The target was a DUF2141 domain-containing protein from Algoriphagus, of which this sequence may be a single domain: MLNWLFILSILVLNLNTQGSIPEIILQVKHANSDEGWIRVLVFSDPKGFPDQIEKAMKSYSIKPKNKSIELDLSDIPEGRYAITAIHDEDGNGKLTTNSLGYPLEKYGFSNNPKVYFSSPSFEKVAIQVGKTSKRILINLH

The starting binder was a nanobody of 115 residues: QVQLVESGGGLVQAGGSLRLSCAASGFIFFIHGMAWYRQAPGKEREWVAAISTDGGETKYADSVKGRFTISRDNAKNTVYLQMNSLKPEDTAVYYCYVKSSGDYWGQGTQVTVSA

Backbone model:
């Protein structure tokens, strides 16, 4: 019994030191409804940002709850990223450039830039993913 | 990839009206602002109008303000330019424009306004 407690203590300490993996959580808020999908595009390169799906490093489709999502991005490598989020309220599970539903769709980008007449640059929306945990908030509008 | 296709140009007498359309594809239309430009013979291309992503904000060149109306239908991936009270100086090739992953232009549609 004492050997088991010692083994458990070592395992817990090892998990704590090896468990220094940064937690990267994306929260997307202010969807119009819980219908459809929140589509997330992660770009590691300015090419294709904000919306060329085939050039995104990763894409995700998450059903909203309470007009929001939380998405675990802890699996992405260290680097700089621009993130596009779209509420595809009428979508059929697949994001395509010509088939996104309207009229209730909202969108947002990392760093929440003001957007009127043109998309923001990659540099304006880029976030750094490094060794520290981070929560990223995107407000749909 | 990105395509913008203008239509609705033609010959019209001064004081008349035309409605231009621009069908868009190859990018996520509703997250981009759209604009119209024009180029008269022997002149540089000039900005005419712009519309925000949701259509809630519009801007116009002074020369067309009060006569032209830009609008969009995000369900149809289409931007429009309603041109009223047309003048001979409105004669130009009209271009649809978007700044997305790059600068993209349509092929243009000719508008000719006779005196």
């Amino acid at each position: 019994m004492l050997n088991w407690l010692f083994i458990l203590s070592i395992l817990v300490l090892n998990l704590n030191t090896q468990g220094s993996i940064p937690e990267i959580i994306l929260q997307v808020k202010h969807a119009n409804s819980d219908e459809g999908w929140i589509r997330v595009l992660v770009f590691s390169d300015p090419k294709g940002f904000p919306d060329q799906i085939e050039k995104a490093m990763k894409s995700y489709s998450i059903k909203p709850k309470n007009k929001s999502i939380e998405l675990d991005l802890s699996d992405i490598p260290e680097g700089r990223y621009a993130i596009t989020a779209i509420h595809d309220e009428d979508g059929n599970g697949k994001l395509t450039t010509n088939s996104l539903g309207y009229p209730l769709e909202k969108y947002g980008f990392s760093n929440n830039p003001k957007v009127y007449f043109s998309s923001p640059s990659f540099e304006k929306v880029a976030i750094q993913v490094g060794k520290t945990s981070k929560r990223i908030l995107i407000n749909l509008h | 990839q990105v395509q913008l296709v203008e239509s609705g140009g033609g010959l019209v007498q001064a004081g008349g009206s035309l409605r231009l359309s621009c069908a868009a594809s190859g990018f996520i239309f509703f997250i981009h602002g759209m604009a119209w430009y024009r180029q008269a013979p022997g002149k540089e291309r000039e900005w005419v109008a712009a519309i925000s992503t949701d259509g809630g904000e519009t801007k116009y060149a002074d020369s067309v303000k009060g006569r032209f109306t830009i609008s969009r239908d995000n369900a149809k991936n289409t931007v429009y330019l309603q041109m009223n009270s047309l003048k001979p100086e409105d004669t130009a090739v009209y271009y649809c424009y978007v700044k997305s992953s790059g600068d993209y232009w349509g092929q243009g549609t000719q508008v000719t306004v006779s005196a």

The site combined strand residues of the target, including Ile86 and Tyr107, with loops bearing Pro50, Asp51, Tyr116 and Phe117. The nanobody's CDR1 lay against Pro50, Asp51, Ile86 and Tyr107, its CDR2 met Tyr107, Tyr116 and Phe117, and its CDR3 reached Gly48. Numbering runs sequentially along each chain and follows no antibody scheme.

All structures and outcomes here are model predictions, and experiments might disagree. Each mutation was made in the nanobody and compared with the reference, meaning the best design up to that point.

Per the model, Ala50Phe in CDR2 probably impaired recognition of the target severely. The small alanine had rested against target Phe117, whereas the mutant could not be placed on the target with confidence. A rigid aromatic ring may have needed more room than this spot offered.

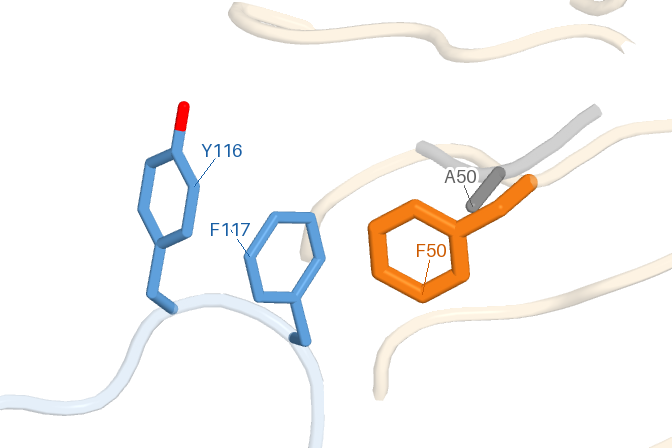
Ala50Phe beside target Tyr116 and Phe117, with the old side chain gray, the new one orange and target residues blue. Dashes in these pictures mark polar contacts in a single prediction; the text goes by what most predictions agree on, which may be fewer bonds.

Judged against the reference, Glu57Arg in CDR2 conferred improved predicted binding. Both side chains lay against target Tyr116 and Phe117, but arginine added a hydrogen bond to Tyr116, while framework Asn74 lost touch with target Tyr102. A long, positively charged side chain can interact well with aromatic rings, which may explain the gain. This mutant became the reference.

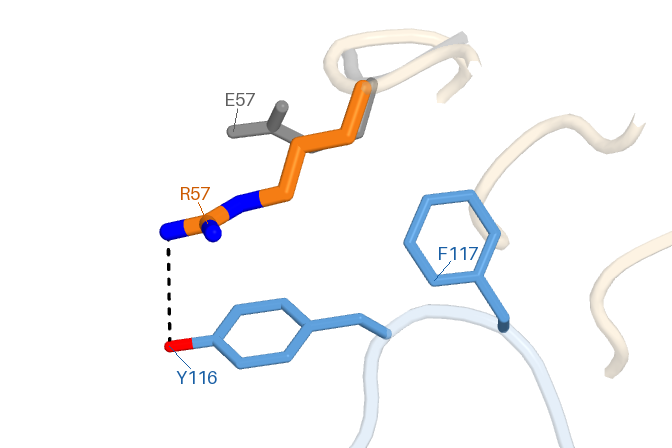
Glu57Arg with target Tyr116 and Phe117.

The Phe30Val mutant, altered in CDR1, was predicted to bind worse. Phenylalanine had covered target Ile86, Glu105 and Tyr107, but valine only grazed Glu105 and Tyr107. The binder's His32 also lost its hydrogen bond to target Ser119. Valine was presumably too short to bury this patch.

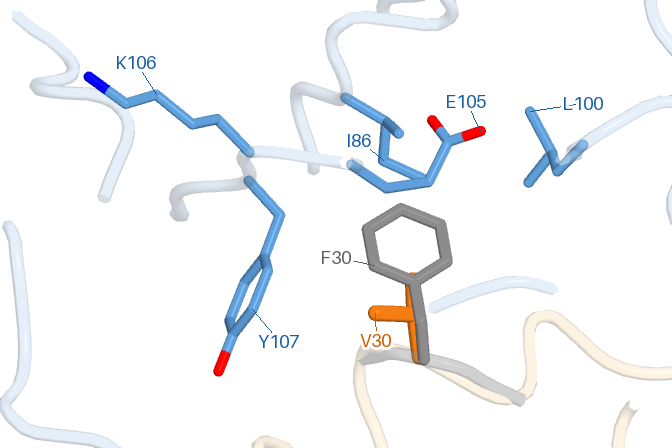
Phe30Val with target Ile86, Leu100, Glu105, Lys106 and Tyr107.

According to the model, Ser52Arg in CDR2 probably weakened recognition. Serine had sat against target Tyr116 and Phe117, while arginine met Val115 and Phe117. Target Tyr116 lost its backbone hydrogen bond with the binder's Thr53, along with its contacts to Arg57. The long side chain seems to have disturbed its neighbours' hold on this loop.

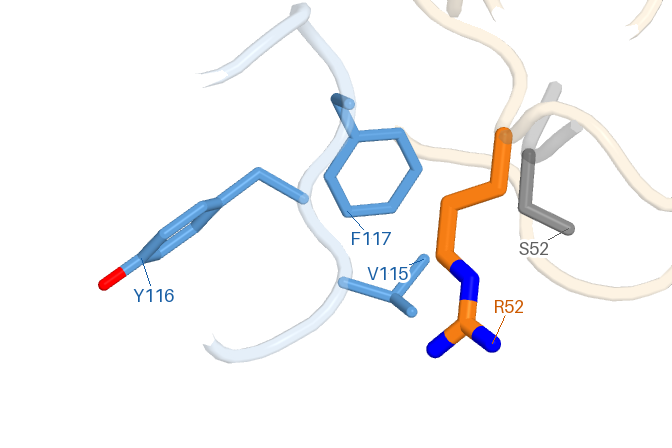
Ser52Arg with target Val115, Tyr116 and Phe117.

Relative to the reference, Gly26Leu in CDR1 greatly diminished predicted binding. The glycine backbone had hydrogen-bonded to target Gln52 and Asn98, and with leucine the model found no reliable arrangement of the complex. Glycine permits close approaches and unusual backbone angles, either of which may have been needed here.

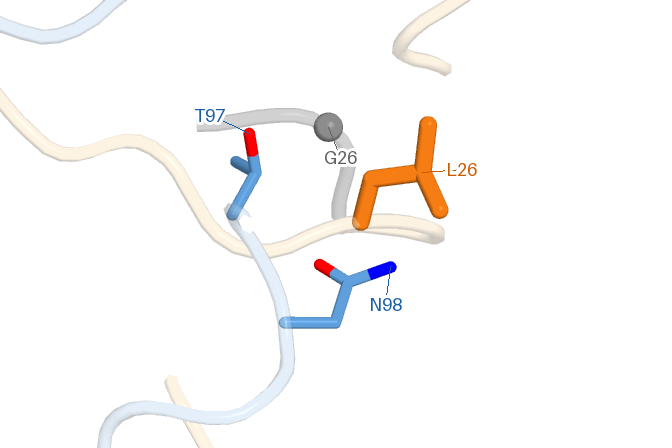
Gly26Leu, laid onto the earlier design's pose, with target Thr97 and Asn98.

The Arg57Trp mutant was expected to bind far worse. Arginine had hydrogen-bonded to target Tyr116 and leaned on both Tyr116 and Phe117, but tryptophan left the binding geometry uncertain. Since glutamate and arginine had both been accommodated, this CDR2 position probably suited a flexible polar chain better than a broad, stiff ring.

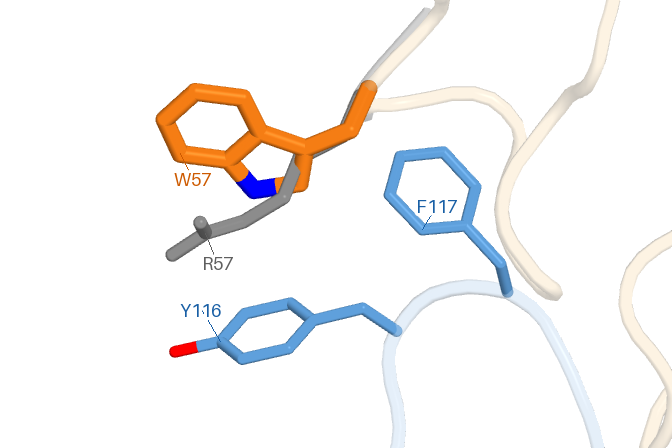
Arg57Trp with target Tyr116 and Phe117.

Per the model, Ala50Ile probably left recognition intact. Isoleucine contacted target Phe117 as alanine had, although the binder's Arg57 lost its hydrogen bond to target Tyr116. Taken with the phenylalanine mutant, this suggested room for an aliphatic side chain, with no net reward for the added bulk. Alanine was retained.

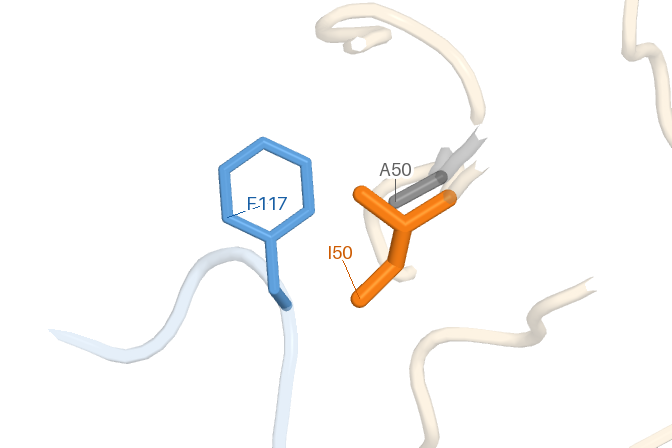
Ala50Ile with target Phe117.

Compared with the reference, Lys99Thr in CDR3 reduced predicted binding. Lysine had only brushed target Ser119, whereas threonine settled against Ser118. The contacts did not explain the decline, though lysine's charge or its effect on the shape of CDR3 may have mattered.

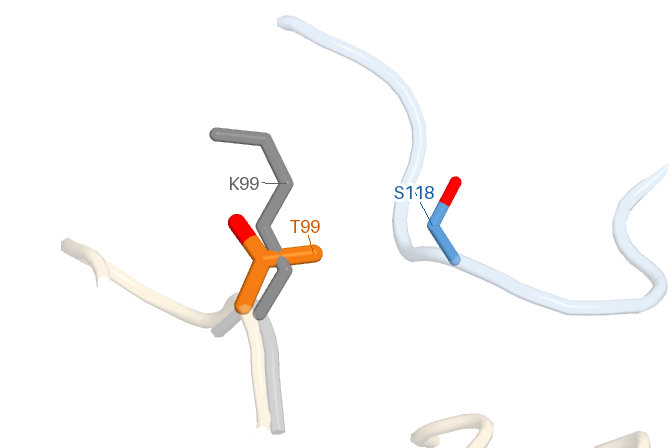
Lys99Thr with target Ser118.

The Gly33Ser mutant, altered in CDR1, was predicted to bind about as well as the reference. Glycine had made a backbone hydrogen bond with target Phe117. Serine instead touched that residue and hydrogen-bonded to the backbones of Phe117 and Ser118, while the binder's Lys99 gained a backbone hydrogen bond to target Ser119. However, the binder's Ile31, His32 and Ser52 lost contacts with target Asp51, Ser119 and Phe117, respectively. Gains and losses apparently balanced, and glycine stayed.

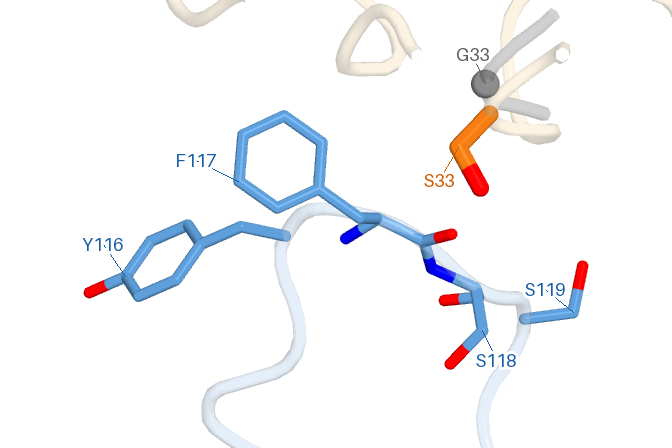
Gly33Ser with target Tyr116, Phe117, Ser118 and Ser119.

In the model, Gly33Pro probably enhanced recognition. Proline, which has no backbone NH, gave up glycine's hydrogen bond but nestled against target Tyr116, Phe117 and Ser118. The changes elsewhere matched those seen with serine, so the advantage plausibly came from the ring itself, through close packing or a stiffer CDR1. This mutant, carrying Arg57 and Pro33, became the reference.

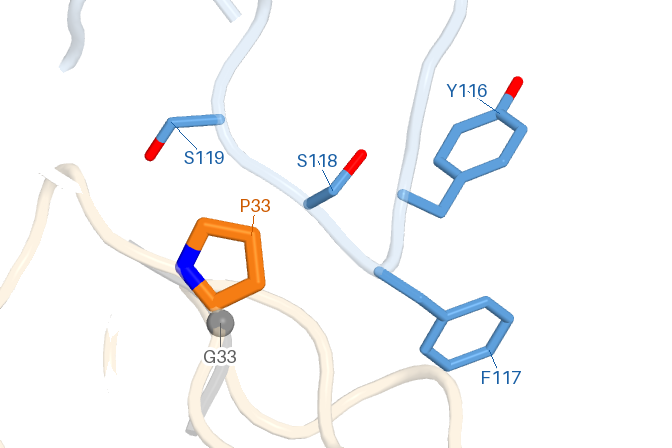
Gly33Pro with target Tyr116, Phe117, Ser118 and Ser119.

Set against the new reference, Pro33Arg sharply lowered predicted binding. Proline's fit against target Tyr116, Phe117 and Ser118 gave way to a complex that could not be modelled confidently. Glycine, serine and proline are all compact, so arginine was probably too large for the space.

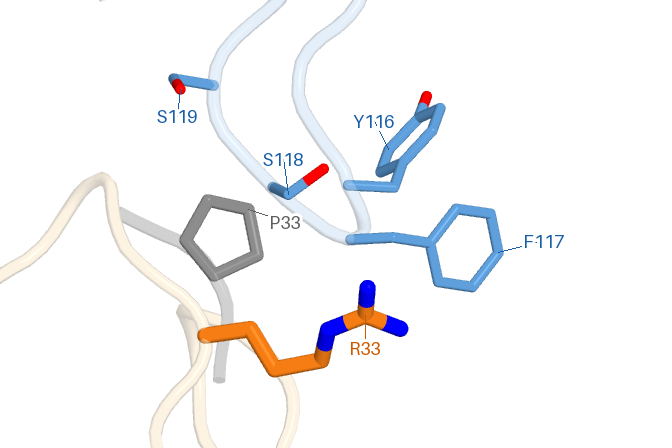
Pro33Arg with target Tyr116, Phe117, Ser118 and Ser119.

The Phe27Trp mutant, altered in CDR1, was computed to bind worse. Phenylalanine had skimmed target Asp51, and tryptophan skimmed Asp51 and Thr97. The binder's Ile31 gained contact with target Asp51, and His32 gained contact with Pro50 and a hydrogen bond to Asp51. These additions did not account for the outcome, a reminder that more contacts need not make a better design.

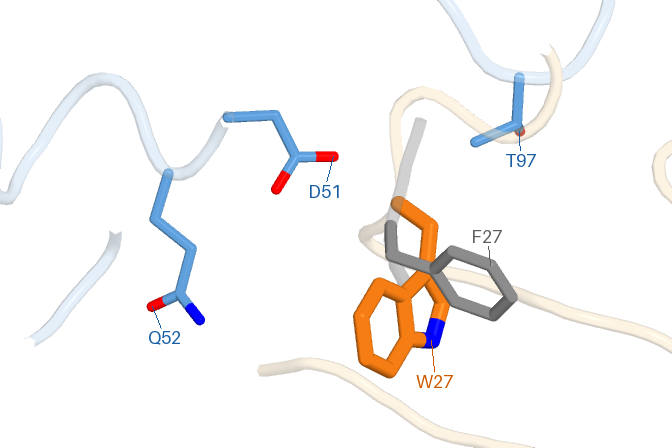
Phe27Trp with target Asp51, Gln52 and Thr97.

Per the model, Phe27Leu probably improved recognition. Leucine remained peripheral, with only glancing contacts to target Asp51, Gln52 and Thr97. The binder's His32 gained contact with target Pro50, but that had also happened with tryptophan and was not a sufficient explanation. Perhaps a smaller hydrophobic residue let CDR1 settle more comfortably. Leu27 joined Pro33 and Arg57 in the reference.

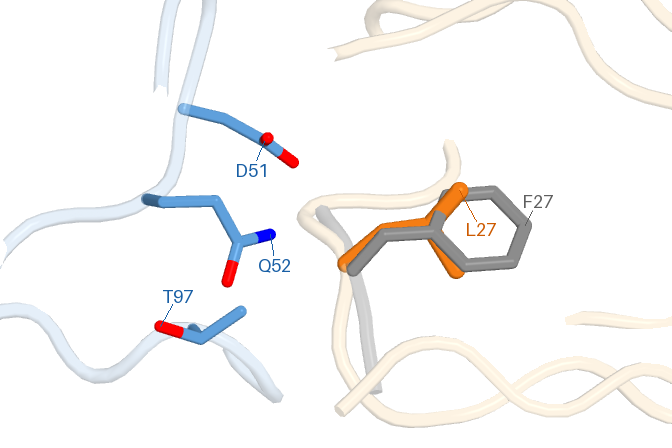
Phe27Leu with target Asp51, Gln52 and Thr97.

Judged against that reference, Ile31Leu in CDR1 diminished predicted binding. Isoleucine had spanned target Pro50, Ile86 and Tyr107. Leucine no longer reached Pro50, and the binder's Ile28 also lost target Ile86. The two isomers differ in where they branch, so this hydrophobic patch appeared to select for shape.

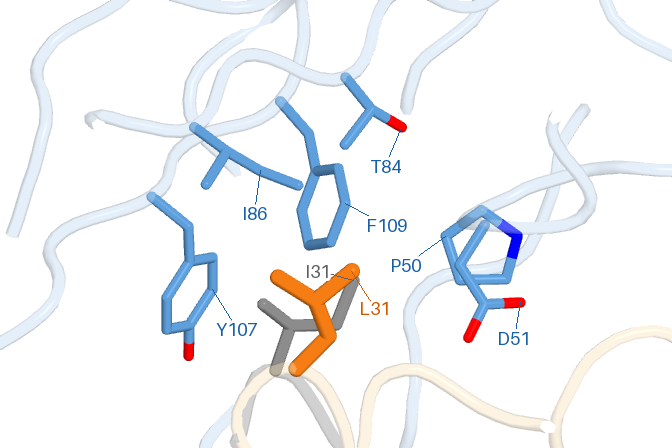
Ile31Leu with target Pro50, Asp51, Thr84, Ile86, Tyr107 and Phe109.

The Thr58Ser mutant, altered in CDR2, was expected to bind about the same. Both residues made only marginal contact with target Phe117, so threonine's extra methyl group probably contributed little. The reference was unchanged.

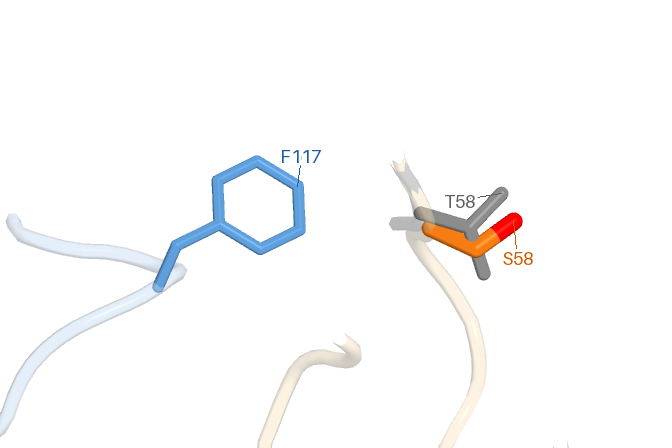
Thr58Ser with target Phe117.

According to the model, Ile51Pro in CDR2 probably damaged recognition severely. Isoleucine had scarcely reached target Tyr116 and Phe117, yet the mutant had no dependable placement on the target. This position usually helps anchor CDR2 to the nanobody's core, and proline may have distorted the strand supporting the neighbouring contacts.

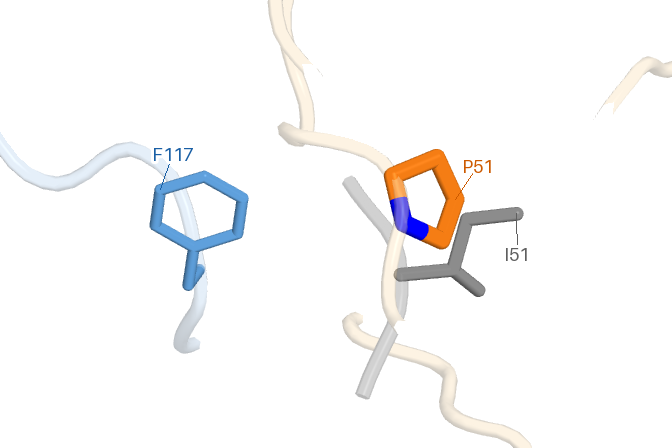
Ile51Pro with target Phe117.

Relative to the reference, Ile28Thr in CDR1 made no clear difference to predicted binding. Isoleucine had contacted target Asp51, Ile86, Leu95 and Thr97. Threonine touched only Asp51, keeping the backbone hydrogen bond and adding one from its side chain, while the binder's His32 lost contact with Asp51. The polar gain may have offset the lost packing. Isoleucine was retained.

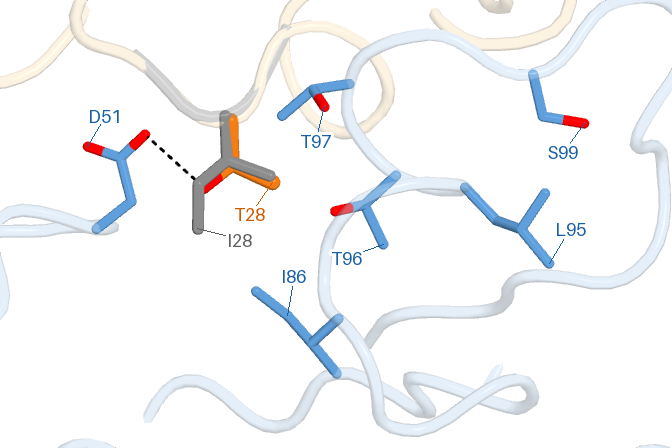
Ile28Thr with target Asp51, Ile86, Leu95, Thr96, Thr97 and Ser99.

The best design overall carried Phe27Leu, Gly33Pro and Glu57Arg, had a confidently modelled interface, and was predicted to bind far better than the starting nanobody. Its sequence was: QVQLVESGGGLVQAGGSLRLSCAASGLIFFIHPMAWYRQAPGKEREWVAAISTDGGRTKYADSVKGRFTISRDNAKNTVYLQMNSLKPEDTAVYYCYVKSSGDYWGQGTQVTVSA

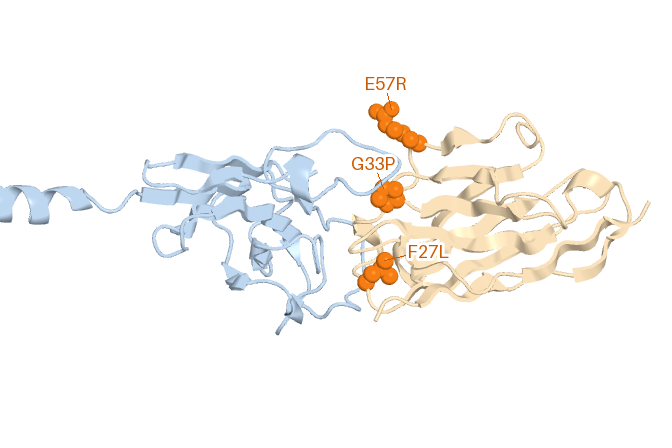
The final complex, with the target pale blue, the binder pale orange and the side chains that differ from the start as orange spheres.

For this target, the predictions favored hydrophobic cover over the patch around Ile86 and Tyr107, with a large ring at binder position 30 and isoleucine at 31. Binder Thr53 supplied a hydrogen bond to target Tyr107. Near target Asp51 and Gln52, the preferred arrangement was binder Gly26, leucine in place of an aromatic residue at 27, and either isoleucine or threonine at 28, whose backbone bonded to Asp51.

Around target Tyr116 and Phe117, the predictions favored compact binder residues: proline at 33, alanine or isoleucine at 50, and serine at 52. Arginine was preferred at 57, where it still lay against both aromatic residues in the final model, although its hydrogen bond had not persisted. Binder Ile51 and Lys99 were worth keeping, while position 58 accepted threonine or serine. The changes to avoid were excess bulk at binder positions 26, 27, 33, 50 and 52, tryptophan at 57, a short side chain at 30, and proline at 51.